Computed sequence changes in a minibinder for an iron-sulfur cluster assembly accessory protein

The target is the iron-sulfur cluster assembly accessory protein from Myxococcia, of which the sequence shown may be one domain: MPSITITGRAAKVMREQLQRRGTPQAKIRFGIRGGGCTGYSYLFEFEDKEPRDSDFVVVKDGVTVIVDPKSMRVVDGTEIDFETGIRGHGFRFNNPNVQDSCGCGESITF
The starting binder, a minibinder of 84 residues, is: ESEMERILREARARLEQMLRERGYPGVDVYDEPANGQVVIVGYRRPDALMGVFMAIPRRALERRARDDAFFAAIIARFRARLAQ

This is the structural model for those sequences.
């Protein structure tokens, strides 16, 4: 069963970012782009469009996160958290599907 | 601090320097040992916490710490994603 977990502190910061942007009703798109020997990227951006029928939708504390079906295959089970303190400040994506090897020996795989 | 950790610290500092030299606002480079990766975060505005999160395997950075082409490729890919 596909799932994305959003911590309470991550949801709070997402709400604050949406309000600062002036779009408290907007959504947030979460996904994966790229892959290969130089790594991959998480897409984590404001989304003003409504979810497509094929999108996965996750709601936490009034914040809506949208994940496209291709991305969900590799981000299923990810926890979206927010880190504060001397170790850093920002969103963190704890993806249990990340592995550090492939045929070339240097790519992240899922 | 182990040799691997020293190499990775220097690699992160190098990435930060390369990005600063190219004038990218709101960039952060952090270590994620539990996930075996280093993450470059690019924010599209100075006050935003959302953007592009590019993950690079720690083992690749360690093995290619002196590979200038590898670092150039990382920067080029980051630029391409942030421009989108």
């Amino acid at each position: 069963m596909p799932s994305i977990t959003i911590t309470g502190r991550a949801a709070k910061v997402m709400r604050e970012q949406l309000q600062r942007r002036g779009t408290p009703q907007a959504k947030i798109r979460f996904g994966i782009r790229g892959g290969g020997c130089t790594g991959y990227s998480y897409l984590f951006e404001f989304e003003d469009k409504e979810p497509r029928d094929s999108d996965f939708v996750v709601v936490k504390d009034g914040v809506t996160v949208i994940v496209d079906p291709k991305s969900m295959r590799v981000v299923d089970g990810t926890e979206i958290d927010f880190e504060t303190g001397i170790r850093g400040h920002g969103f963190r994506f704890n993806n249990p599907n990340v592995q550090d090897s492939c045929g070339c020996g240097e790519s992240i795989t899922f | 601090e182990s040799e691997m950790e020293r190499i990775l610290r220097e690699a992160r500092a190098r990435l930060e320097q390369m990005l600063r030299e190219r004038g990218y606002p709101g960039v952060d480079v952090y270590d994620e040992p539990a996930n075996g990766q280093v993450v470059i975060v690019g924010y599209r505005r100075p006050d935003a916490l959302m953007g592009v999160f590019m993950a690079i395997p720690r083992r690749a950075l360690e093995r290619r710490a002196r590979d200038d082409a590898f670092f150039a490729a990382i920067i080029a890919r980051f630029r391409a994603r942030l421009a989108q």
Every structure and every statement about binding in this note comes from computation, not from experiment.

In round 1, carrying Q37H, I56F and R81F, the binder is predicted to attach to the target far more firmly than the starting design, and all three mutations are carried forward. Q37 sits in a loop and hydrogen-bonds to the target's Y40; H37 instead lies against the target's V98 and I108. I56, on a strand, only grazes T38 of the target, whereas F56 rests on G39. On the last helix, R81 covers the target's S41, and F81 moves its contact to L43 and E45. The likely gain is the larger aromatic surface at 56 and 81, though the three mutations are not separated.

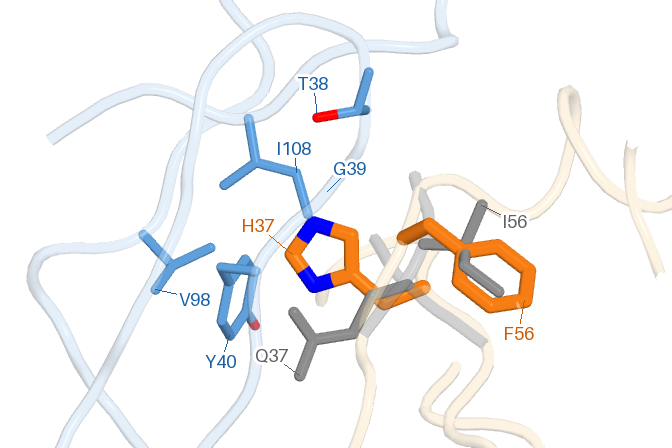
Close-up of Q37H and I56F, with the old side chains in gray, the new ones in orange and the target's T38, G39, Y40, V98 and I108 in blue. The close-ups each come from a single predicted structure, whose polar contacts are dashed; the discussion ignores those that don't recur across predictions.

In round 2, with H37D, R45S, G51Y and F81K, the overall complex is predicted to be far more loosely bound than the current lead, which stays as it was. The lead's H37 touches the target's V98 and I108, F81 covers L43 and E45, and R45 makes only slight contact with R21. G51 lies in a loop where its backbone pairs with the backbone of the target's F44 and also hydrogen-bonds to E45. The model finds no placement it trusts for the variant, so no new contacts can be read. Tyrosine may simply be too bulky where glycine runs so close to the target.

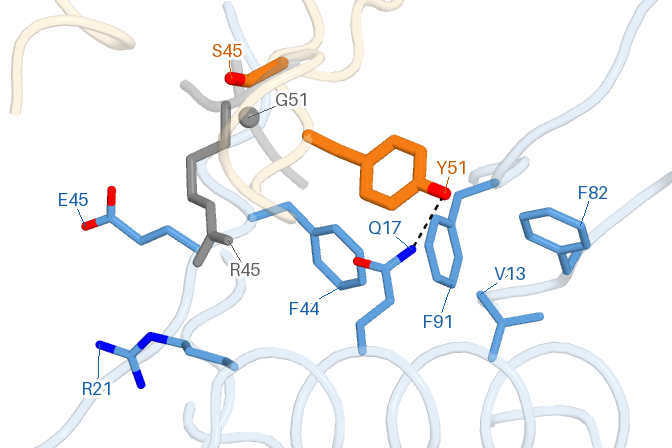
Close-up of G51Y and R45S beside the target's V13, Q17, R21, F44, E45, F82 and F91.

In round 3, in the Y43L, G51P, A55V and R77E variant, predicted recognition of the target is better than in the current lead, and this variant becomes the new lead. V55, on the strand that pairs with the target, keeps the backbone hydrogen bond to Y40 and adds contact with Y42. P51 loses the backbone bonds of G51 and just brushes F44. E77 gives up R77's hydrogen bonds to T38 and S41, and position 43 has no lasting contact with the target. The binder also shifts: D28 now forms a salt bridge with the target's R92, Y30 bonds to the backbone of F93, and E32 bonds to Y42, while R44 loses its salt bridge with E45. Valine's larger nonpolar surface plausibly helps at 55, but the shift prevents a clean assignment.

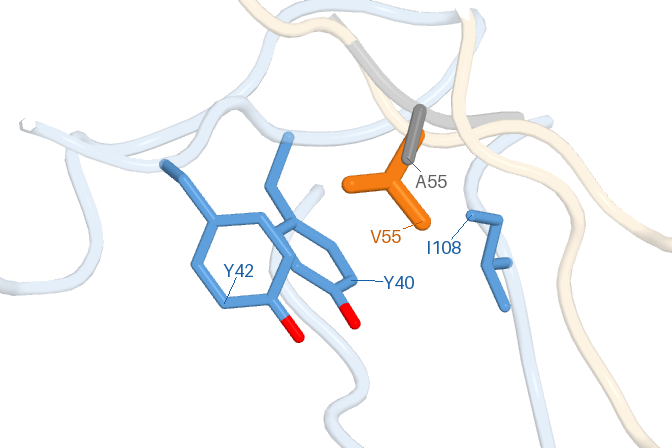
Close-up of A55V with the target's Y40, Y42 and I108.

Logged for round 4: R12N, E32Q, M54L and F81V. Predicted affinity for the target: far worse than that of the current lead, which is kept. In the lead, the side chain of R12, on the first helix, hydrogen-bonds to the backbone of the target's R87; N12 makes no lasting contact, perhaps because asparagine is shorter. E32 bonds to Y42 and lies along F93, N94 and N95, but Q32 rests on R92 instead. L54 gains contact with S41, and V81 still covers R33 as F81 does. Elsewhere, A34 leaves P96 and L49 loses its backbone bond to Q17.

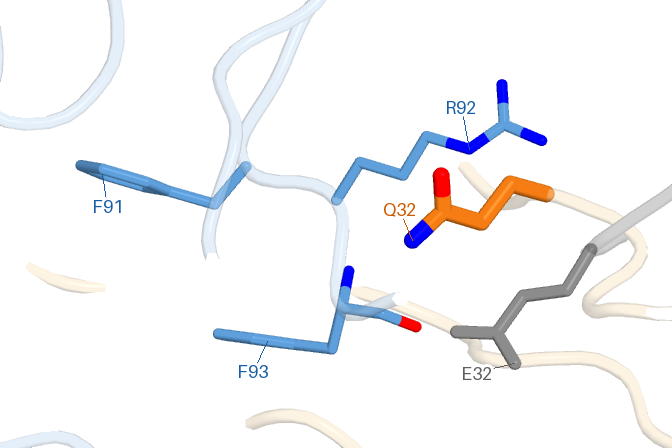
Close-up of E32Q near the target's F91, R92 and F93, with the old binder laid onto the new pose.

In round 5, carrying E32S, A34R, L49Y and F56N, the binder is predicted to attach to the target far less firmly than the current lead, which remains. A34 is a small loop residue resting on the target's P96, with its backbone bonded to N94. L49 bonds through its backbone to Q17 and covers R20, R21 and F46, while E32 holds Y42 and the F93 to N95 stretch. F56 has no lasting contact with the target in this lead. The model cannot settle the variant on the target. Arginine in place of the small A34 may be hard to fit, but any of the four could contribute.

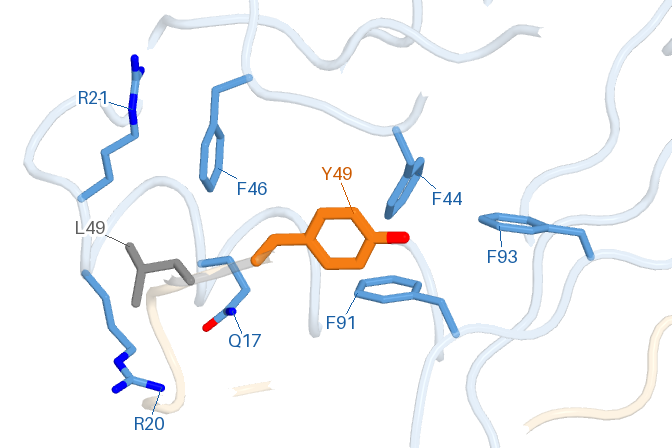
Close-up of L49Y near the target's Q17, R20, R21, F44, F46, F91 and F93, with the variant laid onto the earlier design's pose.

In round 6, with R12K, P33A and P57F, the overall complex is predicted to be far more loosely bound, and the current lead does not change. R12 bonds to the backbone of R87, P33 lies against N94, and P57, at the end of the pairing strand, rests on I108. No reliable arrangement emerges for the variant, so the fate of these contacts is unknown. Lysine keeps arginine's positive charge but has fewer hydrogen-bonding groups, which may matter at position 12.

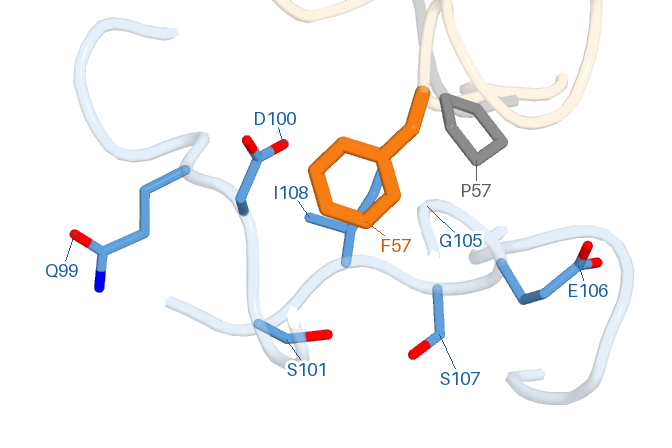
Close-up of P57F with the target's Q99, D100, S101, G105, E106, S107 and I108.

In round 7, in the I40R, F53Y and V55T variant, predicted recognition of the target is far poorer than in the current lead, which stands. These residues line the binder's strands. I40 touches the target's Y42 and F93; F53 pairs with the backbone of Y42 and sits among Y42, F44, F91 and F93; V55 pairs with Y40 and covers Y40 and Y42. The variant's position on the target is too uncertain to interpret. All three mutations add polarity to a largely aromatic patch, a plausible cause that cannot be pinned on one of them.

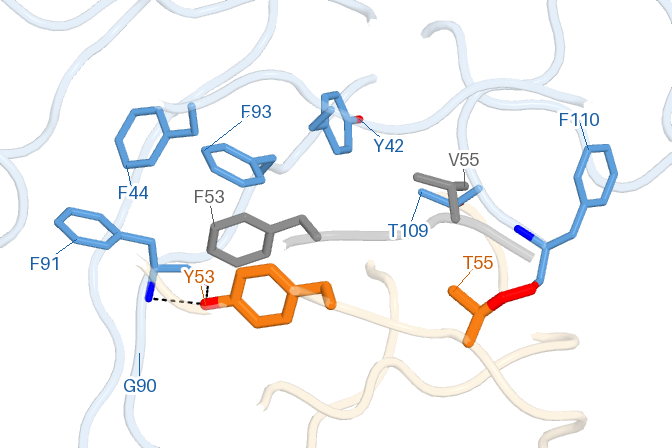
Close-up of F53Y and V55T with the target's Y42, F44, G90, F91, F93, T109 and F110.

Logged for round 8: R12S, E32Q and V55A. Predicted affinity for the target: far worse, so the current lead is retained. S12 loses R12's bond to the backbone of R87. Q32 stays on F93, N94 and N95 but exchanges E32's bond to Y42 for one to the backbone of N95. A55 keeps the strand pairing with Y40 yet loses V55's side-chain contact with Y40 and Y42, as expected of a smaller residue. New contacts from M54 to S41, P57 to T38 and A60 to G105 do not offset the predicted loss.

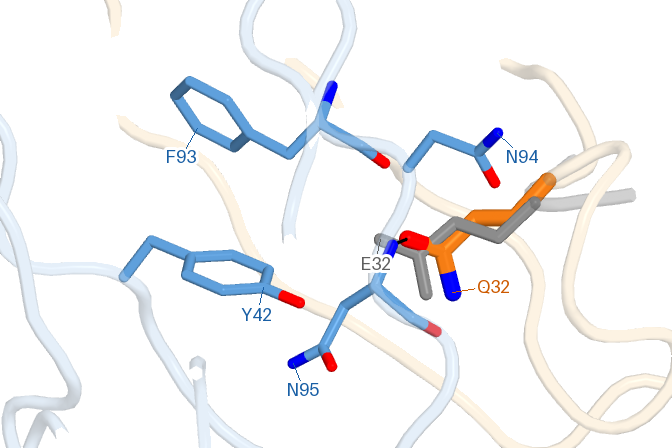
Close-up of E32Q with the target's Y42, F93, N94 and N95.

In round 9, carrying V38F, L49F and E77Q, the binder is predicted to attach to the target far less firmly than the current lead, which is unchanged. V38, on a strand, rests on the target's I108. L49 covers R20, R21 and F46 while its backbone bonds to Q17, and E77 only skims T38. The variant has no dependable predicted pose. The bulk of phenylalanine at 38 or 49 may be hard to accommodate, but the contacts cannot show which mutation matters.

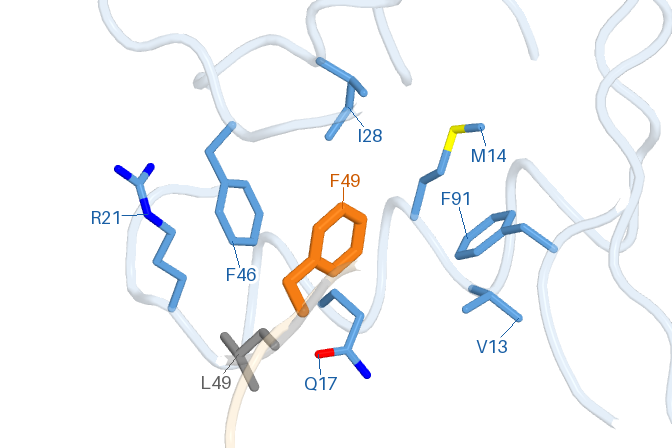
Close-up of L49F with the target's V13, M14, Q17, R21, I28, F46 and F91.

In round 10, with A34N, F53V and F81M, the overall complex is predicted to be far more loosely bound than the current lead, which is kept. F53 fills the space among the target's Y42, F44, F91 and F93, A34 lies on P96, and F81 covers R33. Once more the model places the variant without confidence. Valine offers much less surface than phenylalanine to those aromatic neighbors, a likely but unisolated weakness.

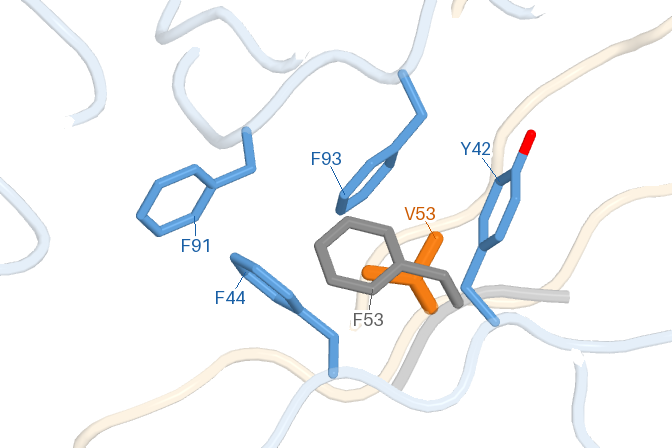
Close-up of F53V with the target's Y42, F44, F91 and F93.

In round 11, in the E5R, L49M, V55L and F81M variant, predicted recognition of the target is poorer than in the current lead, which stays in place. E5, on the first helix, forms a salt bridge with the target's R87; R5 puts like charges close together, a probable source of repulsion. M49 keeps the backbone bond to Q17 but loses L49's contact with R20, R21 and F46. L55 keeps its pairing with Y40 and reaches further, to S41 and I108. M81 moves from R33 to S41.

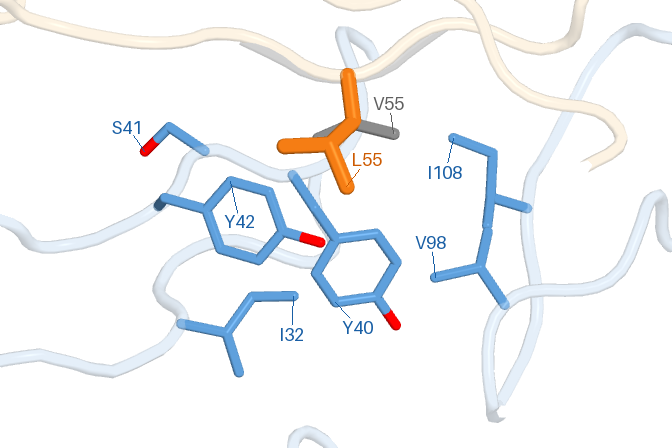
Close-up of V55L with the target's I32, Y40, S41, Y42, V98 and I108.

Logged for round 12: Y30T, N35D, V38N and V55I. Predicted affinity for the target: far worse, and the current lead holds. Y30's side chain bonds to the backbone of the target's F91 and F93 and lies on R92. N35's side chain bonds to the backbone of N95, beside P96 and V98. V38 rests on I108, and V55 covers Y40 and Y42. The variant's binding arrangement is unresolved. Polar asparagine is a poor match for I108, which may be part of the reason.

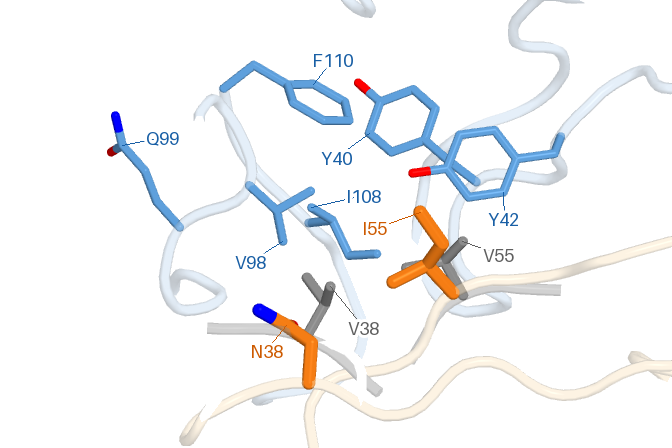
Close-up of V55I and V38N with the target's Y40, Y42, V98, Q99, I108 and F110.

In round 13, carrying Y30L, E32F, V55P and F81A, the binder is predicted to attach to the target far less firmly than the current lead, which is not replaced. The mutations affect Y30's bonds to the F91 and F93 backbone, E32's bond to Y42, V55's strand pairing with Y40 and F81's cover over R33. No trustworthy pose shows what replaces them. Proline is generally ill suited to strand pairing, so V55P is a plausible contributor among the four.

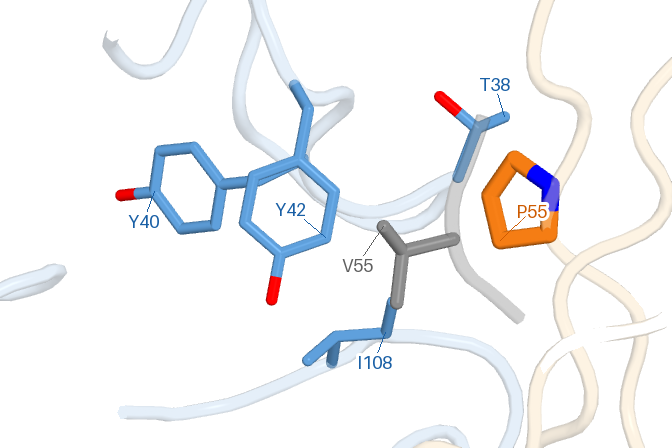
Close-up of V55P with the target's T38, Y40, Y42 and I108.

In round 14, with R12D, E77V and F81I, the overall complex is predicted to be far more loosely bound than the current lead, which remains. D12 loses the bond to the backbone of R87; it is shorter than arginine and of opposite charge, so it is a poor substitute. V77 gains contact with the target's F110, and E32 gains a bond to the backbone of N95. I81 leaves R33 and makes only faint contact with S41.

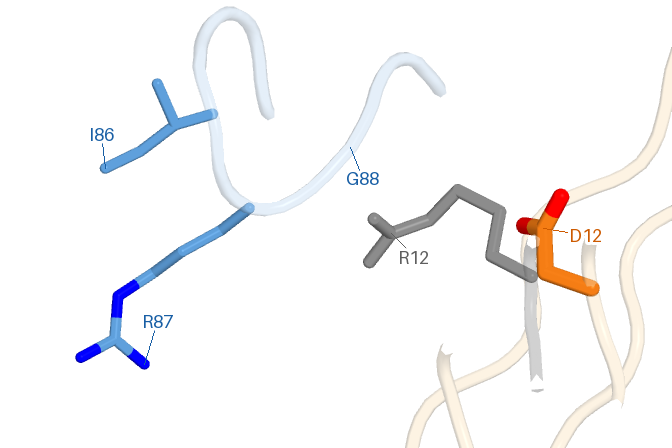
Close-up of R12D with the target's I86, R87 and G88.

In round 15, in the R12Y, P33S and N35H variant, predicted recognition of the target is far poorer than in the current lead, which is kept. Y12 and H35 make no lasting contact, so R12's bond to the R87 backbone and N35's bond to the N95 backbone both disappear. S33 does form a hydrogen bond to N94. R64 gains a salt bridge with E106, but D28 loses its own with R92, and Y30 lets go of the F93 backbone. Tyrosine lacks arginine's charge, which may explain part of the loss at 12.

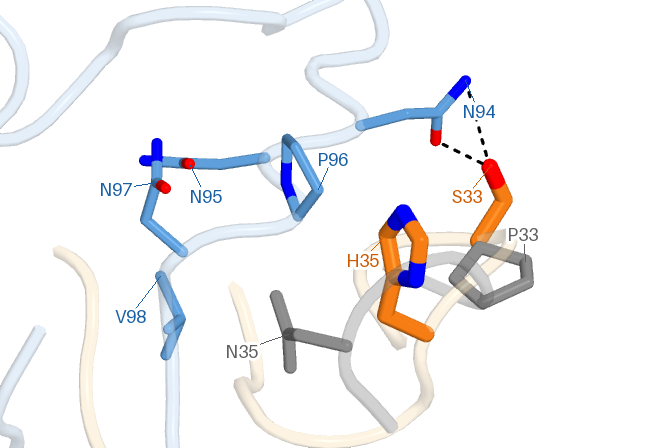
Close-up of N35H and P33S with the target's N94, N95, P96, N97 and V98.

Logged for round 16: R12S, A34V, M50I and P51Y. Predicted affinity for the target: far worse than that of the current lead, which is unchanged. R12 bonds to the backbone of R87, A34 lies on P96, M50 covers F44 and F46, and P51 lightly meets F44. The variant cannot be placed with any certainty. Tyrosine is much larger than the proline it replaces at 51, so crowding is possible, though not isolated.

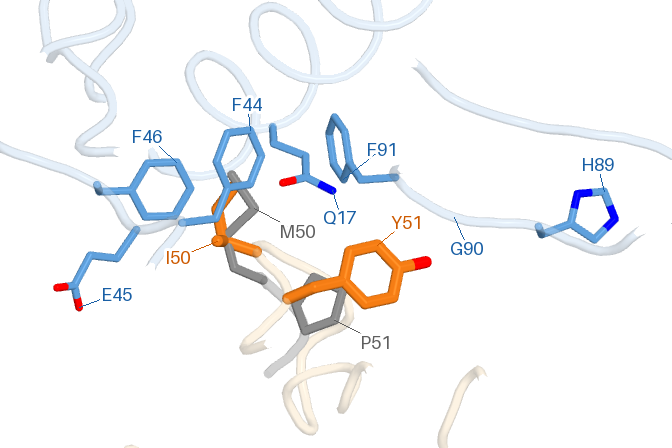
Close-up of M50I and P51Y with the target's Q17, F44, E45, F46, H89, G90 and F91.

The best design overall is the lead set in round 3. It carries Q37H, Y43L, G51P, A55V, I56F, R77E and R81F, and is predicted to bind far more strongly than the starting design: ESEMERILREARARLEQMLRERGYPGVDVYDEPANGHVVIVGLRRPDALMPVFMVFPRRALERRARDDAFFAAIIAEFRAFLAQ

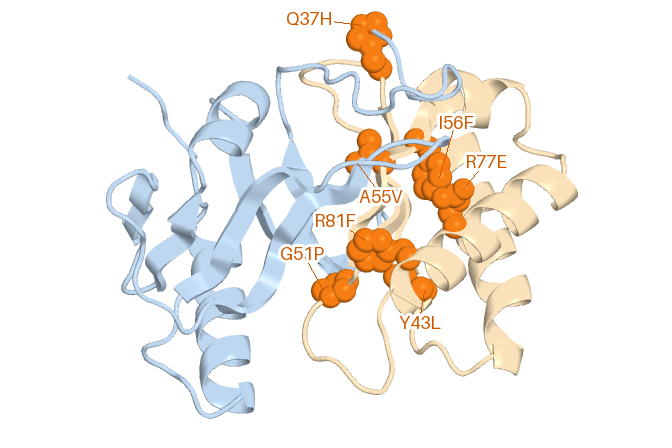
The whole final complex, with the target in pale blue, the binder in pale orange and the side chains that differ from the start as orange spheres.

For this target, the predictions favor a binder strand that pairs with the target's Y40 and Y42 and presents nonpolar side chains. F53 sits among Y42, F44, F91 and F93, and neither tyrosine nor valine held up there. Valine is the best residue seen at 55; alanine, threonine, isoleucine and proline all fall in far weaker variants, and leucine in a weaker one. I40, V38 and P57 add nonpolar contact with Y42, F93 and I108, and L49 covers R20, R21 and F46. Around this core, the predictions favor polar and charged partners: R12 for the backbone of R87, E5 for the side chain of R87, D28 for R92, Y30 for the backbone of F91 and F93, E32 for Y42, and N35 for the backbone of N95. Every replacement tried at R12 falls in a far weaker variant. A34 appears to need a small side chain beside P96, and F81 outperforms its tested replacements as part of the whole design. What to avoid, on these predictions, is a positive charge facing R87 from position 5, polar residues within the nonpolar strand surface, and tyrosine at position 51. Because mutations were always made together, these remain preferences for whole combinations, not proven effects of single residues.